# Mutating a nanobody against a GYD domain protein

The target was a GYD domain superfamily protein from the PVC group, possibly a single domain of it.

Target sequence: MSSFLMLGKYSSESIKEMNPHRTDKAIGLIRELDGEVHSIYALLGEYDLAMLVDLSDNEKAMKASLGLSLLTGISFKTLPAVNVDDFDKIIGEM

Starting nanobody, numbered sequentially rather than by an antibody scheme: DVQLVESGGGLVQPGGSLRLSCAASESDFDRVFTAWYRQGPGEQRELVAVILRNGISNYADSVKGRFTISRDNAKNMVYLLMSNLRPEDTAVYYCNRDFEPPWGQGTQVTVSS

In silico complex, binder last:
Amino acid sequence: MSSFLMLGKYSSESIKEMNPHRTDKAIGLIRELDGEVHSIYALLGEYDLAMLVDLSDNEKAMKASLGLSLLTGISFKTLPAVNVDDFDKIIGEM
Amino acid sequence: DVQLVESGGGLVQPGGSLRLSCAASESDFDRVFTAWYRQGPGEQRELVAVILRNGISNYADSVKGRFTISRDNAKNMVYLLMSNLRPEDTAVYYCNRDFEPPWGQGTQVTVSS
Repeated sequence: MSSFLMLGKYSSESIKEMNPHRTDKAIGLIRELDGEVHSIYALLGEYDLAMLVDLSDNEKAMKASLGLSLLTGISFKTLPAVNVDDFDKIIGEM
Repeated sequence: DVQLVESGGGLVQPGGSLRLSCAASESDFDRVFTAWYRQGPGEQRELVAVILRNGISNYADSVKGRFTISRDNAKNMVYLLMSNLRPEDTAVYYCNRDFEPPWGQGTQVTVSS
């Protein structure tokens, strides 16, 4: 499992369709890809949404990004991520 | 190699109904998404509806309330029930799974008064 930070930006059309079912659709899609949603935050600023998810690989992350766009109309920027504790272990082994 | 087969298109009057079908081989059962797209003359292909293996779905605004996407997991079939059809629904309709080739030949829907 790898971690991904998914930053979403609403379109003018997706803002009009904001509702709680959107969150359920997002969780359901990640689970269908055998992943897990750790957290979801509404944001102020350039991005409107942040999701922290675990997925097995980059192919799953690509499918998640595209699939969420189709399901919700939200554009996502998806960033591979590691936990800072794991990153510190990598540095400590150098 | 998996071939997607769209069927159920035809000529229909405004207000009519059609049911489109998307069939694939059993080797395609691991696919998570099925989406219907359409393409009118000289237009870009646009999303119509999407359904996940678990039944979660979404629709383009232009068809919401008129079209219903559904899935029969036992038969590995996805359907698009189109009701209250309008001339602007005229297009070739394509299905796709997991955003991967191959694309099928599509099925023509023509709504004409």

All structures and changes in binding were predicted computationally, and none was confirmed by measurement.

## F33Y/L52I

The modelled interface after F33Y/L52I was about as stable as before, so the starting design remained the incumbent, the best design so far. In CDR1, tyrosine kept phenylalanine's packing against target L29, K63 and G67 and added a hydrogen bond to the K63 backbone. In CDR2, isoleucine, like leucine, touched target L29 and L71. Binder S57 lost its backbone hydrogen bond to target K25, perhaps offsetting any gain.

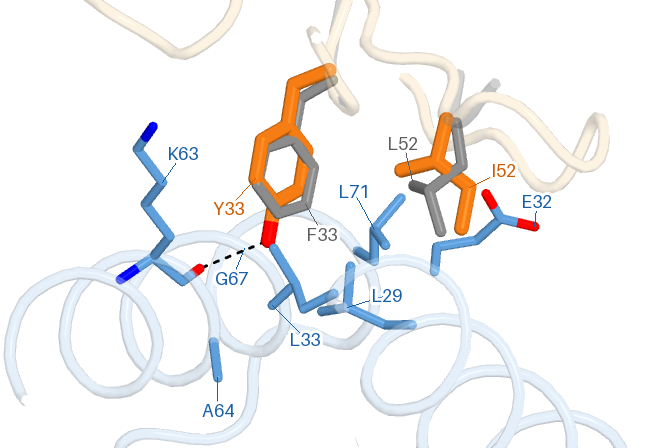
F33Y/L52I near target L29, K63, G67 and L71, with old side chains gray, new ones orange and target residues blue. Here and below, any dashes link polar atoms that lie close in one sampled model; a bond that most other predictions lack is treated as absent in the text.

## F33G

Calculations indicated that F33G disfavored complex formation, and the incumbent stayed. The candidate could not be placed reliably on the target. Glycine has no side chain, so losing the ring's cover over target L29, K63 and G67 was the likely cause.

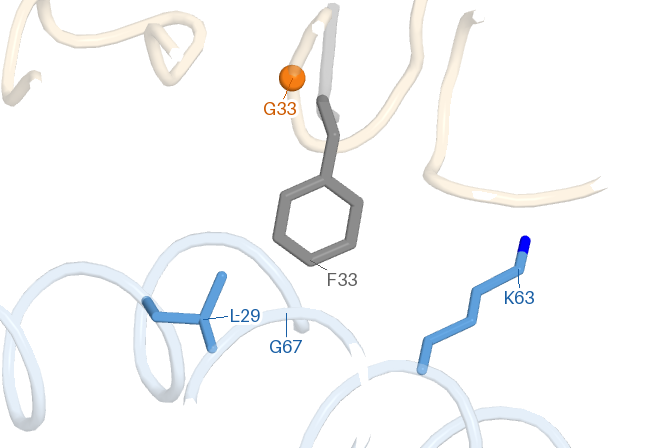
F33G with target L29, K63 and G67.

## S57N/D98E

The S57N/D98E candidate was predicted to engage the target more strongly and became the incumbent. Binder position 57 kept its backbone hydrogen bond to target K25, and the longer acid in CDR3 kept the packing and salt bridge with target K63. Binder F33 traded target L29 for L70, while binder F99 left target G67. This comparison could not separate the two mutations.

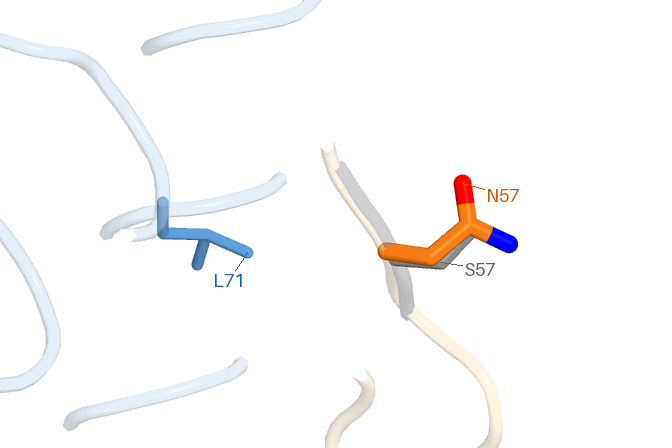
S57N with target L71.

## D30Y/N54H

With D30Y/N54H, predicted binding got far worse, and the candidate was dropped. Binder D30 in CDR1 had made no steady contact, whereas N54 in CDR2 had packed against and hydrogen-bonded to target E32. No dependable complex emerged. Histidine may have fitted poorly beside E32, but the tyrosine could also have been responsible.

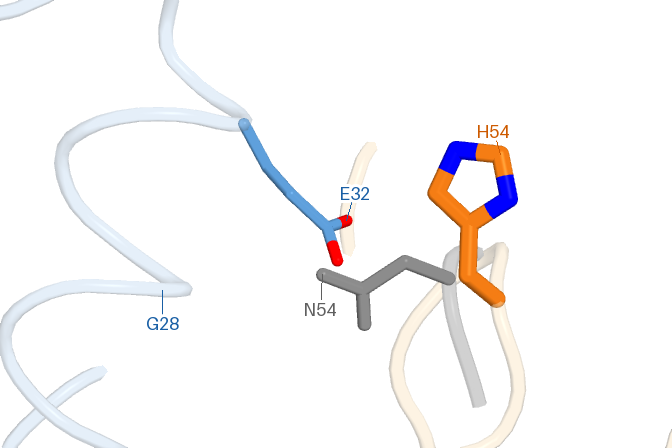
N54H with target G28 and E32.

## D28N/N54S

For D28N/N54S, modelled binding improved, and both mutations were carried forward. Binder position 28 had no steady contact before or after. S54 kept a hydrogen bond to target E32 and added a backbone one. Binder R53 also gained a backbone bond to E32, and L52 now packed against it. The small serine may have let CDR2 settle closer, although its effect was not isolated.

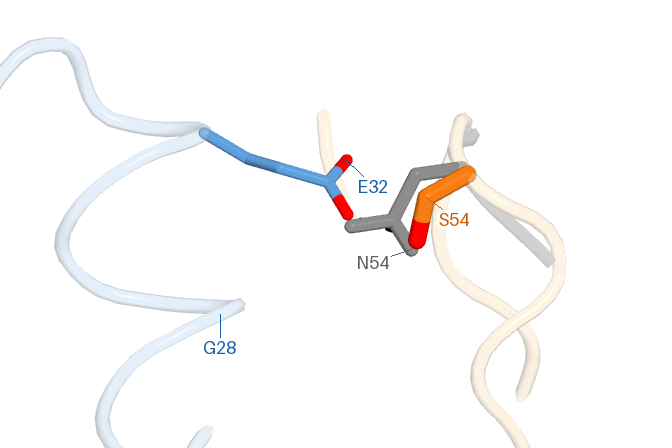
N54S with target G28 and E32.

## F33N/N57H

The predicted interface after F33N/N57H was much less stable, leaving the incumbent in place. Binder F33 had rested on target L66, G67 and L70, and N57 had bonded through its backbone to target K25. The candidate's placement was uncertain. Polar asparagine probably suited the nonpolar patch poorly, consistent with F33G, though histidine may have contributed.

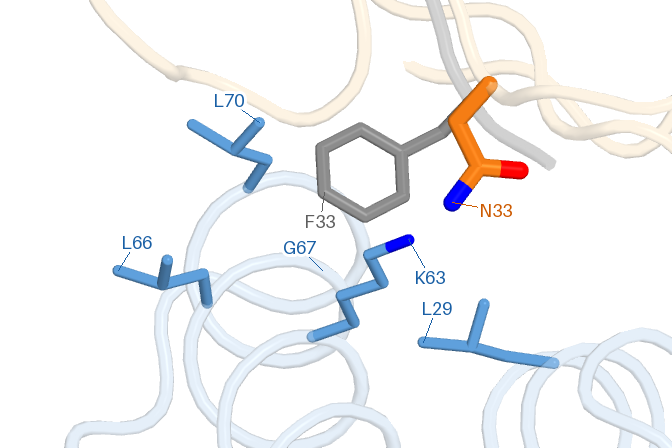
F33N laid onto the earlier design's pose, with target L29, K63, L66, G67 and L70.

## E98D

Calculations indicated that the reversion E98D disfavored the complex, so glutamate was retained. Both acids packed against target K63 and formed a salt bridge with it. However, binder F33 swung back from target L70 to L29, and binder F99 regained target G67. Glutamate's extra methylene apparently allowed a better arrangement of its neighbors, suggesting that D98E had contributed to the earlier gain.

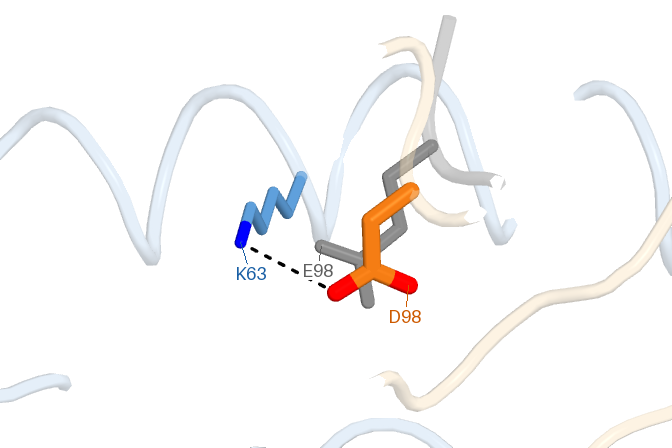
E98D with target K63.

## A35W/N58W

The A35W/N58W candidate's predicted engagement faded sharply, and it was discarded. Binder A35 in CDR1 had only grazed target L70. Binder N58 in CDR2 had hydrogen-bonded to the backbone of target L70 and L71 and packed against L71. With no convincing complex to inspect, crowding by either tryptophan and loss of those bonds were both possible explanations.

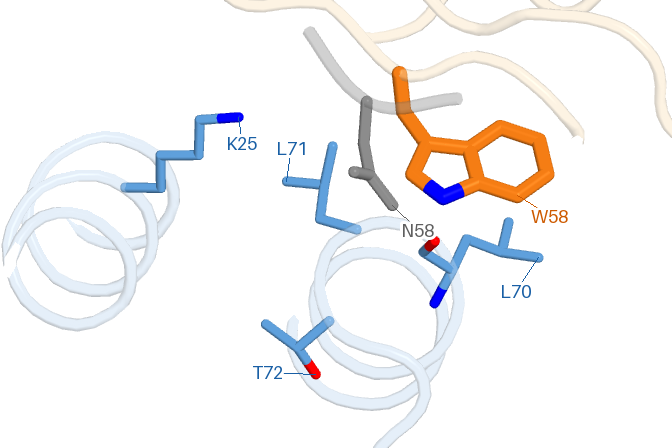
N58W with target K25, L70, L71 and T72.

## S54F/N58Y

With S54F/N58Y, computed binding got much worse, and the incumbent stood. Aromatic rings replaced two small hydrogen-bonding side chains, one facing target E32 and the other the backbone of target L70 and L71. The candidate found no trustworthy position on the target, and either ring could have been the obstacle.

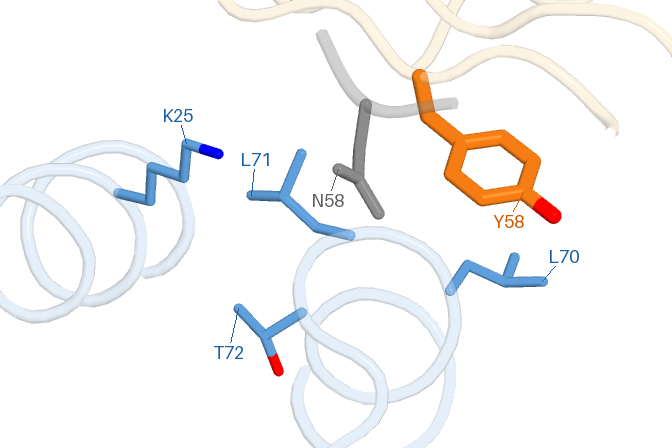
N58Y with target K25, L70, L71 and T72.

## L52M

For L52M, modelled binding deteriorated, so leucine stayed. Methionine touched the same target residues, L29, E32 and L71, so the contacts did not explain the loss. An unbranched, flexible side chain may simply have cost more to hold in place.

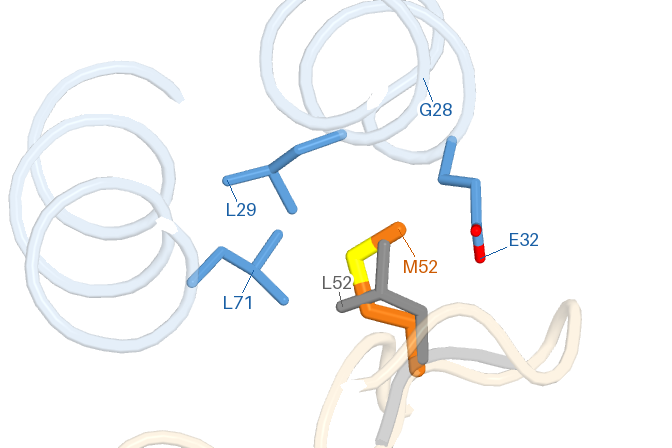
L52M with target G28, L29, E32 and L71.

## S54L

The predicted interface after S54L was less stable, and serine was kept. Leucine preserved the backbone hydrogen bond to target E32 but replaced the side-chain bond with packing, while binder I56 gained contact with target G28. Beside a carboxylate, a hydroxyl donor appeared more valuable than extra nonpolar surface.

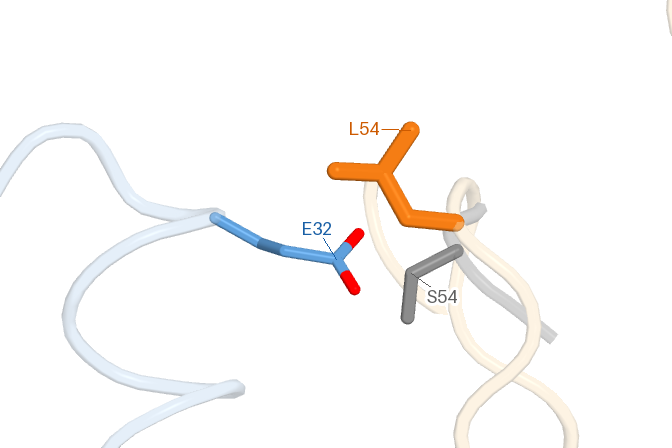
S54L with target E32.

## L52F

Calculations indicated that L52F strongly disfavored the complex, and it was rejected. Leucine had nestled among target L29, E32 and L71, but the phenylalanine candidate could not be positioned with confidence. The rigid ring was probably too bulky for that space.

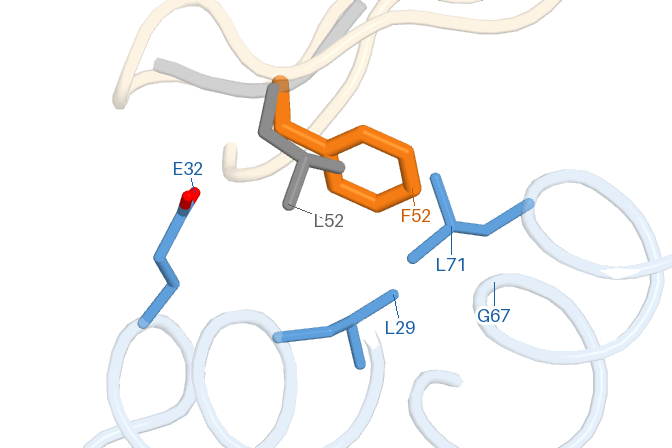
L52F with target L29, E32, G67 and L71.

## I56L/N57Y

The I56L/N57Y candidate's predicted engagement weakened, so the incumbent remained. In CDR2, L56 still packed against target K25 but lost isoleucine's contact with target L71. Y57 kept the backbone bond to K25, while binder R53 lost its backbone bond to target E32. These losses might explain the decline, but neither mutation was tested alone.

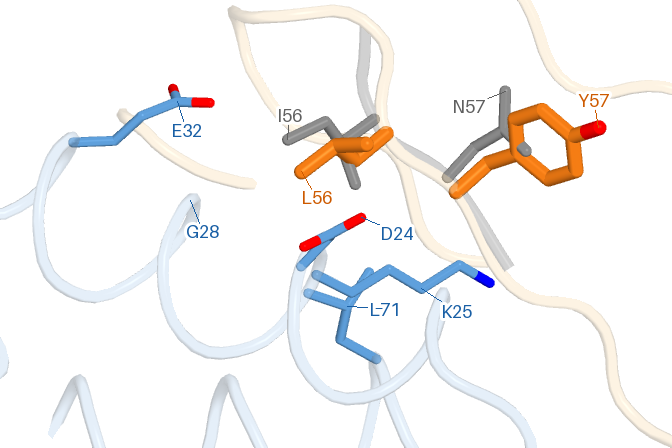
I56L/N57Y with target D24, K25, G28, E32 and L71.

## F99G

With F99G, predicted binding got better, and the candidate became the incumbent. The CDR3 phenylalanine had packed against target L66 and L70, whereas glycine only brushed L66. Lost packing did not explain a gain. Glycine may have relaxed the loop or made room for binder F33, which lay against the same leucines.

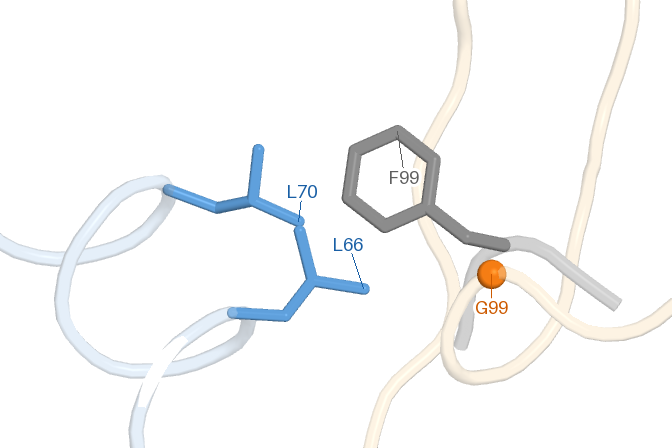
F99G with target L66 and L70.

## F33L/R53K

For F33L/R53K, modelled binding deteriorated greatly, and neither mutation was kept. L33 still touched target G67 and L70 but no longer reached K63 or L66. K53 retained the backbone bond to target E32. Binder N58 lost its bond to the target L70 backbone, and E98 its salt bridge with K63, although binder R31 moved away from that like-charged lysine. Losing the ring was a plausible but unisolated cause.

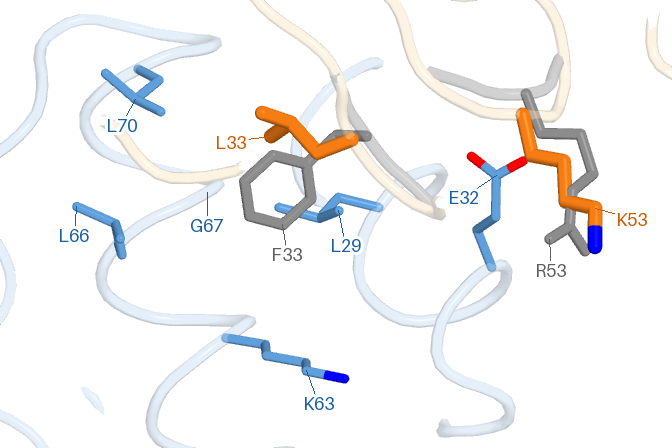
F33L/R53K with target L29, E32, K63, L66, G67 and L70.

## N58R

The predicted interface after N58R was far less stable, and asparagine stayed. No reliable complex replaced the one in which N58 had bonded to the backbone of target L70 and L71. Arginine also donates hydrogen bonds, but it was probably too long for this site. Excess size would fit the tryptophan and tyrosine candidates too.

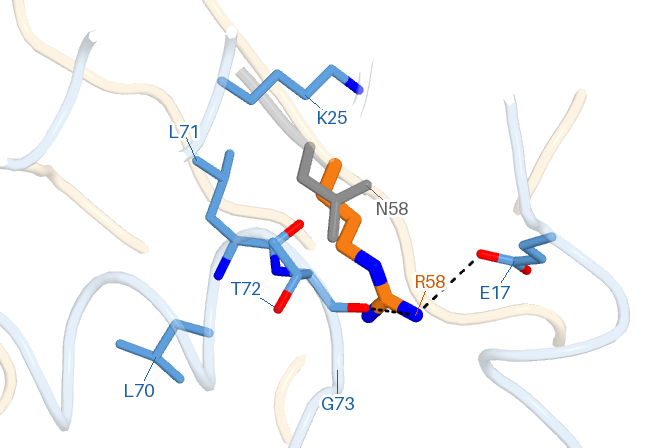
N58R with target E17, K25, L70, L71, T72 and G73.

## The final design

The best design carried D28N/N54S/S57N/D98E/F99G. It was predicted to bind far better than the starting nanobody, with moderate confidence in the modelled interface.

Final sequence: DVQLVESGGGLVQPGGSLRLSCAASESNFDRVFTAWYRQGPGEQRELVAVILRSGINNYADSVKGRFTISRDNAKNMVYLLMSNLRPEDTAVYYCNREGEPPWGQGTQVTVSS

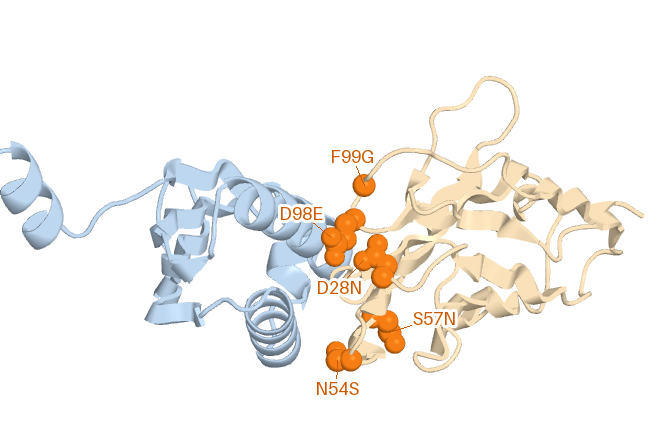
The final complex, with the target pale blue, the binder pale orange and side chains that differ from the start as orange spheres.

## What this target wants from a binder

The predictions favored nonpolar cover for the target's helical surface around L29, L66, G67, L70 and L71. The binder supplied an aromatic ring at 33, a branched aliphatic side chain at 52, and support from L47, V50 and I56.

Around that patch, they favored closely fitted polar partners: binder S54 for target E32, N58 for the backbone of target L70 and L71, and glutamate over aspartate at 98 for target K63. Binder E100 also paired with K63, while positions 53 and 57 bonded through their backbones.

The predictions argued against removing the ring at binder position 33, placing methionine or phenylalanine at 52, and introducing bulky side chains at 54 or 58. At 99 they favored glycine over phenylalanine, even though it touched less of the target.